# Fitting a nanobody to a PAS domain

The surface this nanobody covers, on a PAS domain-containing protein from Rhodothalassium salexigens, is assembled from strands, helices and the loops between them. Leucines and isoleucines give it hydrophobic character, while arginines, threonines and an aspartate offer polar partners.

Target sequence: MRTDFSLDDIAWPGGRIVFQWWCEARRGTSLPTRADFSPTILGRYLSGICLVTVPEAGGALRFRLAGTGIARALGWDPTGHALVDLPAAKPLVDRCCWAVEHRSPYLCCDQPLSVLGKGYLTHSSVVVPLADESGRVAILIGHVHFASSFSR

Starting nanobody: EVQLQASGGGFVQPGGSLRLSCAASGSLSSLAAVGWFRQAPGKEREFVSAIIDFFDDFSYYADSVKGRFTISRDNSKNTVYLQMNSLRAEDTATYYCAPGKVGFDPYYYDYWGQGTQVTVSS

The predicted pose of the binder on its target:
């Protein structure tokens, strides 16, 4: 997990679009809100989007929705499920909790998908935090890219 | 678990209009997205349109239907609609609606319920 990165460190277009939007939409220490984001900016990369809800009362982080590219790579649609329901979920939960706590984006590059029996795939992700009207981190927007190990 | 049922198909002349309905068995507001797909005989299912509740009913369309079809959502009627205008022969297909679709790939749903047949013919 990388927490000190720039736009140039993001190797895939959908990830660059989300991160660039986040950097432009925030104002000082104020995070963007859900109303600031339009899925239109992703165009054909929309299938790599995911949204994670952050509950107020300390409940589980949950996929609000996941794009078809993510569902294809996982072999099932994680929409509506808690992050802890994924096989070997701890690294994902820890990264997302870090982003909530630090109110900051993270980048992950070229991680193997071997825990799902798909070691021939790698995944890269950028995750950005959004605030609700009170300024609390309520949403994480992610963009995920999958690549074949055969191409790398 | 919310189930979706498509209806409102029929026979129509080229240039005509139809409105399809996708009725939910449970609360429609519990679904992040609803999508429409279609399948012509001997063809694979293809994406038509989707609406995303989370982004204030943001809607998007396949290029082949953009400008002719409009998706909308009515939570009070627990229904998603597909208004199809300027229909063409190539729009002839069975139309299906499905929950939770964001993107353009129909691949990951085994049970789409019964579709509704749309036939565009002179």
């Amino acid at each position: 997990m990388r927490t000190d990165f720039s736009l140039d460190d993001i190797a895939w277009p959908g990830g660059r679009i989300v991160f660039q939007w986040w950097c432009e939409a925030r104002r000082g220490t104020s995070l963007p809100t859900r109303a600031d984001f339009s899925p239109t900016i992703l165009g054909r990369y929309l299938s790599g989007i995911c949204l994670v809800t952050v509950p107020e009362a300390g409940g589980a982080l949950r996929f609000r929705l996941a794009g078809t590219g993510i569902a294809r790579a996982l072999g099932w649609d994680p929409t509506g499920h808690a992050l802890v329901d994924l096989p070997a979920a701890k690294p994902l939960v820890d990264r997302c909790c870090w982003a909530v706590e630090h109110r900051s984006p993270y980048l992950c590059c070229d991680q193997p998908l071997s825990v799902l029996g798909k070691g021939y795939l790698t995944h890269s992700s950028v995750v950005v935090p959004l605030a609700d009207e009170s300024g609390r981190v309520a949403i994480l927007i992610g963009h995920v890219h999958f690549a074949s190990s055969f191409s790398r | 678990e919310v189930q979706l049922q498509a209806s409102g198909g029929g026979f129509v002349q080229p240039g005509g209009s139809l409105r399809l309905s996708c009725a939910a068995s449970g609360s429609l507001s519990s679904l992040a997205a609803v999508g429409w797909f279609r399948q012509a005989p001997g063809k694979e299912r293809e994406f038509v349109s989707a609406i995303i509740d989370f982004f204030d009913d943001f809607s998007y369309y396949a290029d082949s239907v953009k400008g002719r079809f409009t998706i909308s959502r009515d939570n009070s009627k627990n229904t998603v609609y597909l208004q199809m205008n300027s229909l063409r022969a190539e729009d002839t297909a069975t139309y299906y609606c499905a929950p939770g679709k964001v993107g353009f790939d129909p691949y990951y749903y085994d049970y789409w319920g019964q579709g509704t047949q749309v036939t565009v013919s002179s």

Residues are numbered sequentially along each chain, not by an antibody scheme. Every structure and binding outcome here is computed rather than measured. Each mutant is made from, and compared with, the best design so far, called the reference. The first reference is the starting nanobody, which cannot be placed on the target with confidence.

## Lys101Ala

With Lys101Ala in CDR3, the binder is predicted to bind far more tightly. It now takes up a defined position, with Ala101 against target Thr68 and its backbone hydrogen-bonded to target Asp77. The long, charged lysine may have kept the loop from approaching so closely, though we have no reliable earlier pose to check. This mutant becomes the reference.

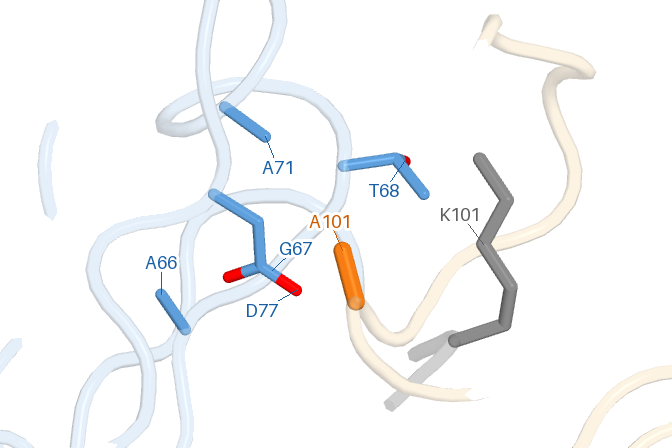
Lys101Ala beside target Ala66, Gly67, Thr68, Ala71 and Asp77, with the old side chain gray, the new one orange and target residues blue. In every panel, a dashed line is a polar contact in that particular model; only those that persist from model to model count as bonds in the text.

## Phe54Gln and Gly103His

The binding prediction for Phe54Gln with Gly103His is a large loss. In the reference, CDR2's Phe54 rests against target Arg34, Leu51, Arg64 and Ile139, while CDR3's Gly103 grazes target Ser47 and Thr68. The mutant has no dependable placement. Removing the ring's nonpolar surface or crowding the glycine position could each be responsible, and neither substitution is kept.

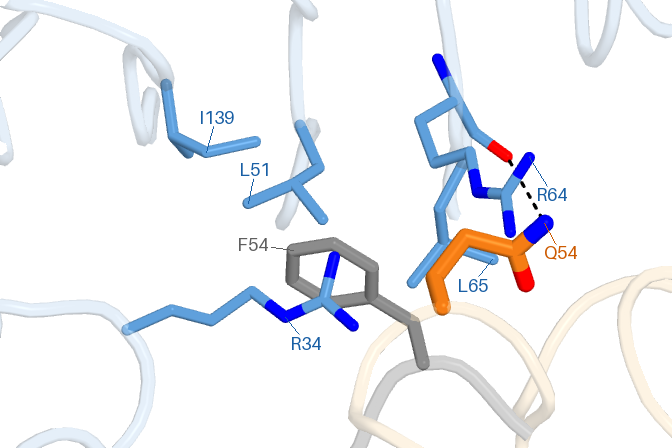
Phe54Gln with target Arg34, Leu51, Arg64, Leu65 and Ile139.

## Phe104Tyr and Tyr108Pro

The mutant carrying Phe104Tyr and Tyr108Pro is predicted to outperform the reference, and replaces it. Either ring at binder position 104 lies against target Arg44. Pro108 brushes target Ala71, where tyrosine had no consistent contact, and binder Ala32 loses its packing on target Leu65. These contacts hardly explain the gain. Proline might restrain CDR3 in a useful shape, but the two substitutions cannot be separated.

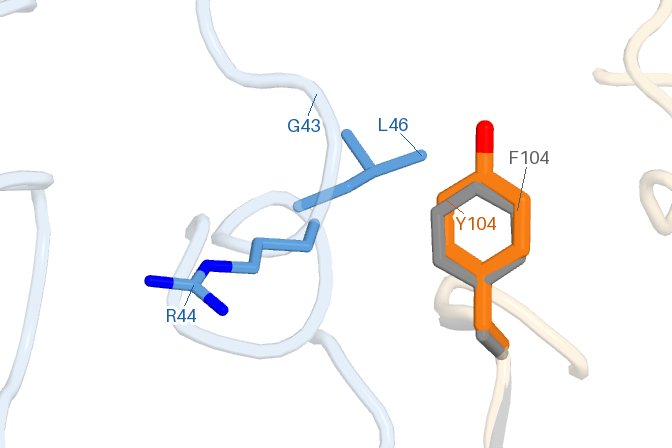
Phe104Tyr near target Gly43, Arg44 and Leu46.

## Ala32Gly and Phe58Tyr

In predicted binding, Ala32Gly with Phe58Tyr is an improvement over the reference. Gly32 in CDR1 skims target Arg64 and Thr79, as alanine did, and now Leu65 too. Tyr58 in CDR2 keeps the phenylalanine's packing on target Pro39 and Thr40.

The clearer changes lie elsewhere: binder Phe55 reaches target Leu65, and binder Ala101 packs against target Gly67 and recovers its backbone hydrogen bond to Asp77. This suggests a small resettling of the loops. Both substitutions are carried forward.

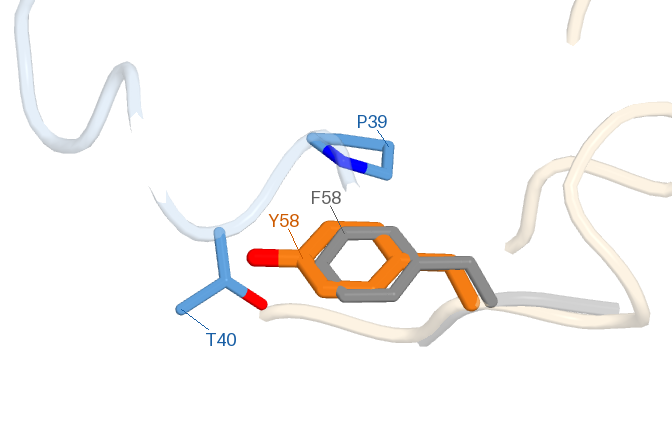
Phe58Tyr beside target Pro39 and Thr40.

## Tyr58Ser and Val102Thr

With Tyr58Ser and Val102Thr, the binder is expected to bind much less tightly, so the reference stands. Binder Val102 normally sits among target Leu46, Ile49 and Leu65, its backbone hydrogen-bonded to the backbone of target Ala66 and Thr68. Threonine would bring a hydroxyl into that greasy patch, while serine removes the ring covering target Pro39 and Thr40. Either could explain why no convincing pose remains.

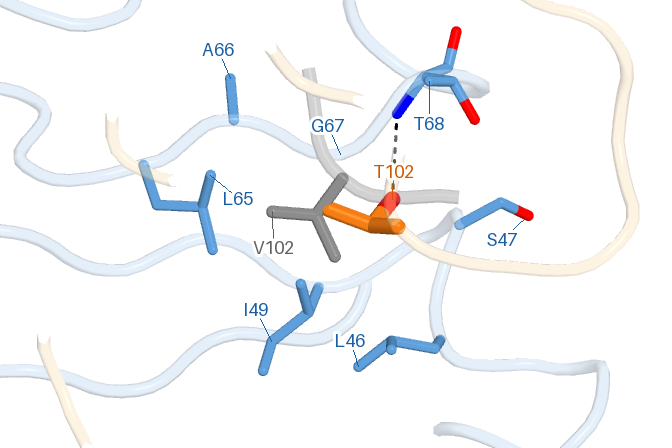
Val102Thr with target residues including Leu46, Ile49, Leu65, Ala66 and Thr68.

## Ile52Met and Asp105Thr

The computed result for Ile52Met with Asp105Thr is a large loss, and both are dropped. Binder Ile52 only grazed target Leu65, whereas methionine packs against target Pro39 and Leu46. Thr105, however, gives up the aspartate's hydrogen bond to target Thr68 and salt bridge to Arg72. Binder Phe55 also leaves target Leu65, and Val102 leaves target Ile49. The missing charge pair is a plausible cause, although methionine may also displace its neighbors.

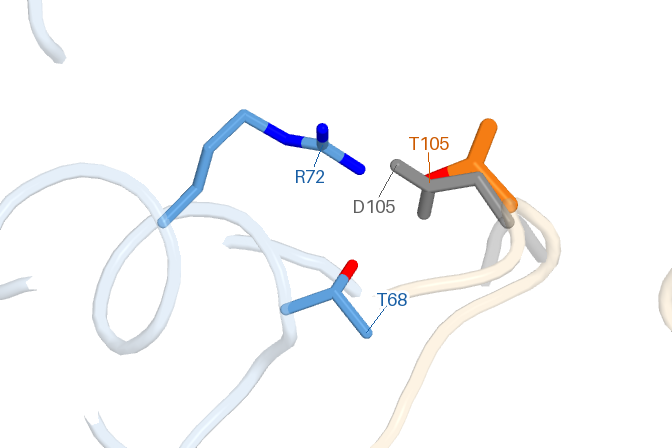
Asp105Thr beside target Thr68 and Arg72.

## Val102Trp

Val102Trp is predicted to underperform the reference by a wide margin and is not kept. Tryptophan packs only on target Thr68, forfeiting valine's hydrophobic contacts and backbone pairing. Binder Ala101 loses its packing on target Gly67 and Thr68, as does Phe55 on target Leu65. This single substitution suggests that an indole is too large to let the loop seat.

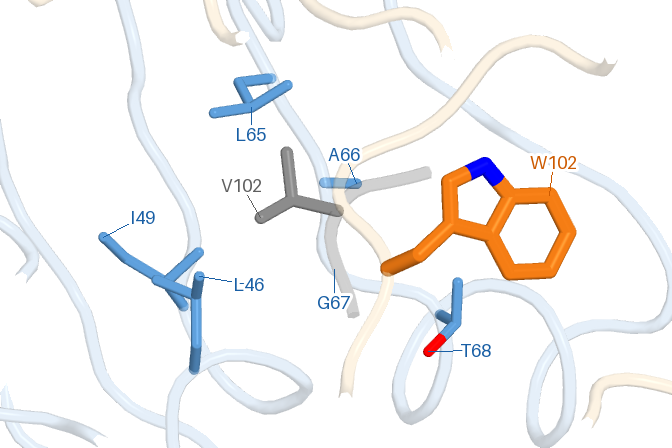
Val102Trp with target Leu46, Ile49 and Leu65 through Thr68.

## Gly100Val and Val102Ile

In modelled binding, Gly100Val with Val102Ile is neither a gain nor a loss. Ile102 preserves valine's packing and backbone pairing and adds packing on target Ala66, as suits a similar branched hydrocarbon. Val100, like glycine, scarcely reaches target Asp77.

Hydrogen bonds appear from binder Tyr107 to the backbone of target Gly75 and Trp76, and from binder Tyr109 to target Asp77, while Ala101 loses target Gly67. The added contacts bring no net predicted benefit, and the reference is unchanged.

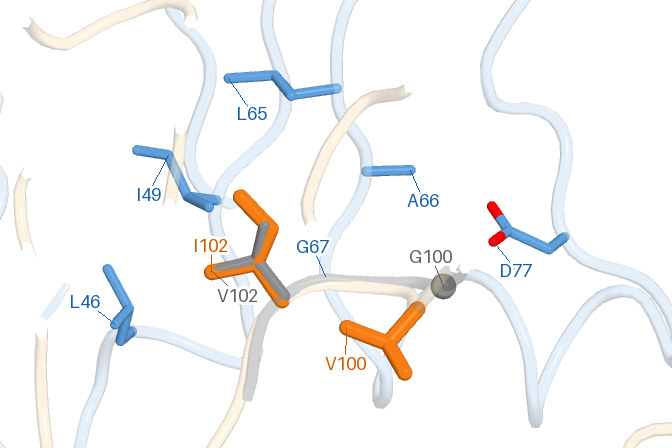
Val102Ile and Gly100Val with target Leu46, Ile49, Leu65, Ala66, Gly67 and Asp77.

## Gly32Ala and Val102Tyr

With Gly32Ala and Val102Tyr, predicted binding is far weaker, and neither is retained. The binder can no longer be docked reliably, so there are no new contacts to inspect. Earlier references held a pose with Ala32, which points suspicion at Tyr102: a large ring with a polar tip seems ill suited to valine's place among target Leu46, Ile49 and Leu65.

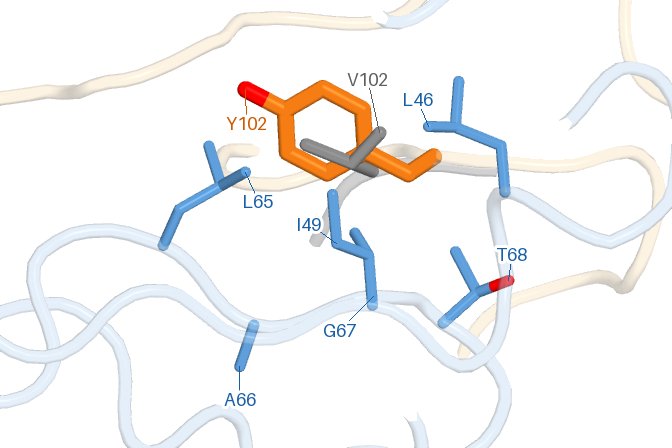
Val102Tyr with target Leu46, Ile49 and Leu65 through Thr68.

## Tyr58Phe

The binding prediction for Tyr58Phe is essentially no change, and the reference keeps tyrosine. Both rings cover target Pro39 and Thr40, and binder Phe54 gains a backbone hydrogen bond to target Arg34. The hydroxyl therefore looks dispensable. This reversion also implies that the earlier gain from Ala32Gly with Phe58Tyr came mainly from the glycine.

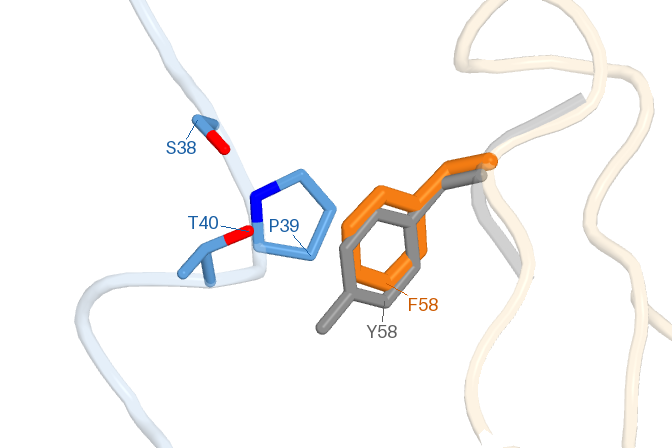
Tyr58Phe beside target Ser38, Pro39 and Thr40.

## Ser29Thr and Phe55Tyr

The Ser29Thr and Phe55Tyr mutant is predicted to underperform the reference and is set aside. Binder position 29 keeps its backbone hydrogen bond to target Arg64. The ring at 55, however, moves from target Phe37, Pro39, Leu51 and Leu65 to Arg34 and Ala35. Neighboring Phe54 trades packing on target Arg64 and Ile139 for Phe37 and a backbone hydrogen bond to Arg34. The hydrophobic site probably disfavors the added hydroxyl, though Thr29 may contribute.

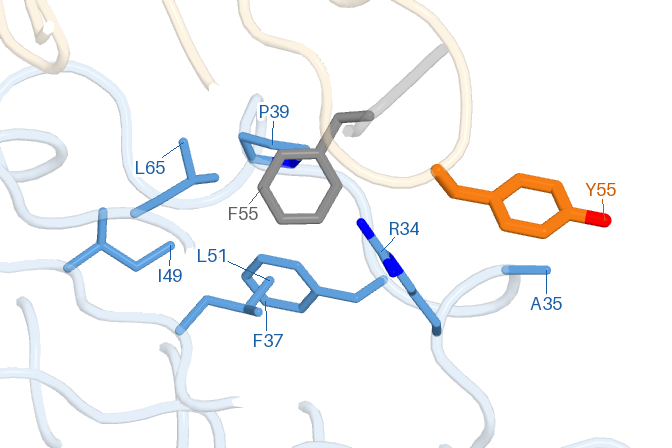
Phe55Tyr with target Arg34, Ala35, Phe37, Pro39, Ile49, Leu51 and Leu65.

## Tyr58Gln and Gly103Asn

In predicted binding, Tyr58Gln with Gly103Asn is a long step backward, so the reference stays. No trustworthy pose emerges. Glutamine lacks the flat ring that covered target Pro39 and Thr40, and asparagine adds bulk near target Ser47 and Thr68. Both mutants replacing binder Gly103 fare badly, but each also removes an interface ring, so a need for glycine remains unproven.

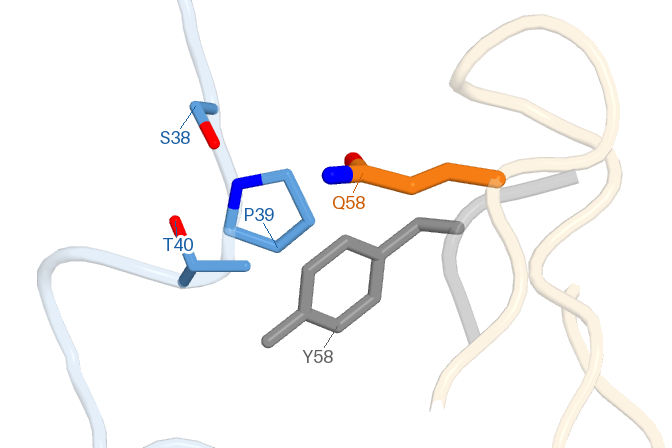
Tyr58Gln with target Ser38, Pro39 and Thr40.

## Tyr58Trp and Val102Phe

With Tyr58Trp and Val102Phe, the binder is predicted to bind less tightly, and neither is adopted. Trp58 keeps target Pro39 and Thr40, adding packing on Leu46 and a hydrogen bond to Thr40. Phe102 still reaches valine's hydrophobic partners, plus target Gly67, but loses the backbone pairing with Ala66.

Binder Pro108 settles onto target Ala71, while Ala101 loses target Gly67 and Pro106 loses its backbone hydrogen bond to target Arg72. The extra bulk may lever CDR3 out of its preferred alignment.

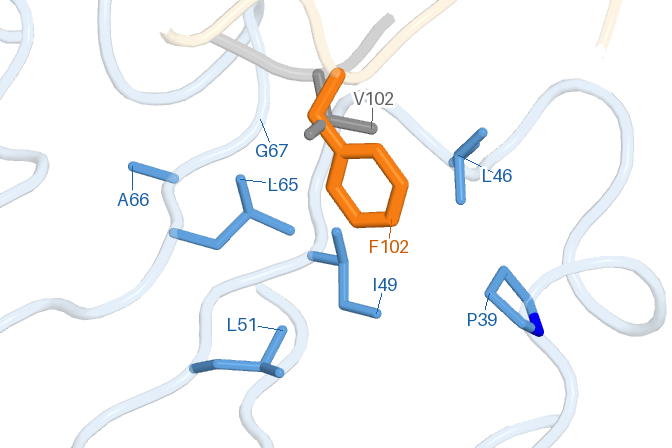
Val102Phe among target residues including Leu46, Ile49, Leu65, Ala66 and Gly67.

## Phe54Gln and Tyr104Ser

The computed outcome for Phe54Gln with Tyr104Ser is a large loss, leaving the reference in place. Gln54 still lies against target Arg34, Leu51 and Arg64 and hydrogen-bonds to Arg34, but no longer reaches Leu65 or Ile139. Binder Tyr104, which in this reference rests on target Leu46, gives way to a serine with no lasting contact.

Binder Asp53 gains a backbone hydrogen bond to target Arg64, but CDR3 loosens: Ala101 and Asp105 lose their hydrogen bonds to target Asp77 and Thr68 respectively, and Val102 leaves target Ile49. New polar contacts apparently cannot make up for the missing rings.

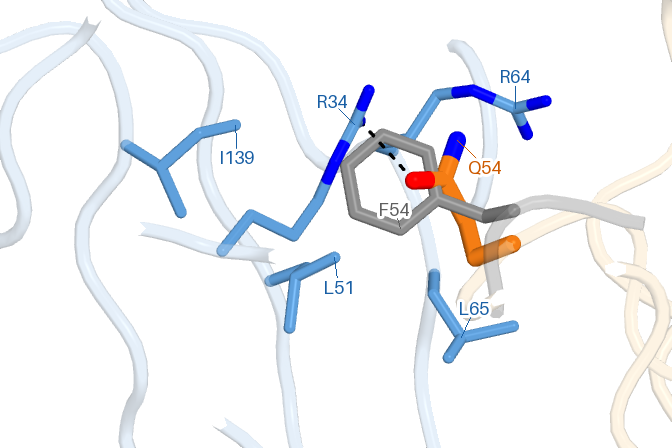
Phe54Gln beside target Arg34, Leu51, Arg64, Leu65 and Ile139.

## Gly32Gln and Tyr107Arg

The mutant with Gly32Gln and Tyr107Arg is predicted to fall short of the reference and is not kept. Gln32 hydrogen-bonds to target Arg64 and packs against Leu65 and Thr79, but binder Asp53 loses its salt bridge to that arginine. Binder Tyr107 lay across target Thr68, Ala71 and Asp77, hydrogen-bonding to the Asp77 backbone, whereas arginine finds no stable partner, perhaps being repelled by target Arg72. Binder Ala101 also loses its bond to target Asp77, and Val102 its contact with target Ile49. Either substitution could be responsible.

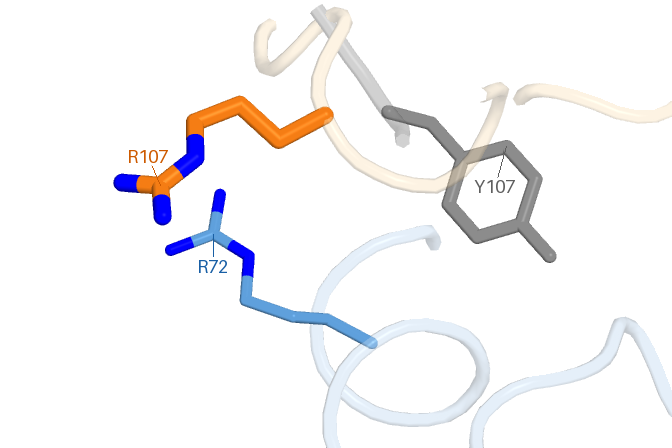
Tyr107Arg near target Arg72, with the old binder laid onto the new pose.

## What this target wants from a binder

The best design overall carries Ala32Gly, Phe58Tyr, Lys101Ala, Phe104Tyr and Tyr108Pro. It is predicted to bind far better than the starting nanobody, with moderate confidence in the modelled interface.

Final nanobody: EVQLQASGGGFVQPGGSLRLSCAASGSLSSLGAVGWFRQAPGKEREFVSAIIDFFDDYSYYADSVKGRFTISRDNSKNTVYLQMNSLRAEDTATYYCAPGAVGYDPYPYDYWGQGTQVTVSS

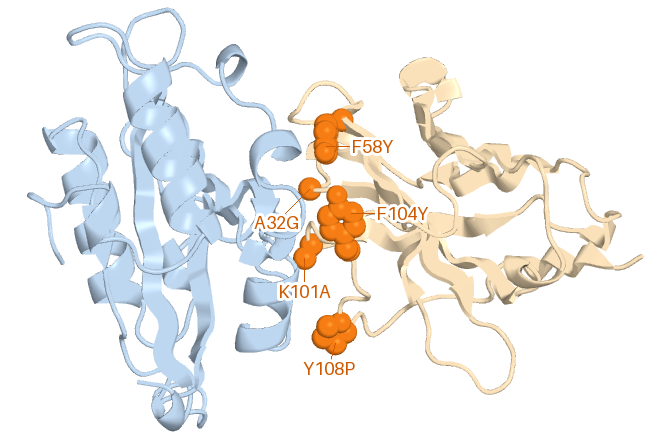
The final complex, with the target pale blue, the binder pale orange and side chains that differ from the start as orange spheres.

In CDR3, the predictions favor a close approach: alanine rather than lysine at 101, and valine or isoleucine at 102, packing among target Leu46, Ile49 and Leu65 while the backbones pair. Around these, the favored design has an aromatic ring at 104, Asp105 opposite target Arg72, Tyr107 across target Thr68, Ala71 and Asp77, and proline at 108, although each was tested only alongside another substitution.

In CDR2, the predictions favor phenylalanines at 54 and 55 around target Leu51 and Leu65, and either phenylalanine or tyrosine at 58 over target Pro39. Binder Asp53 and the CDR1 backbone at 29 and 31 hold target Arg64, with glycine apparently preferred at nearby binder position 32.

They argue against aromatic bulk at 102 and, less directly, against hydroxyls at 55 or 102, removing the charge at 105, or exchanging interface rings for polar side chains. Added contacts are not expected to help when they disturb this packing and backbone pairing.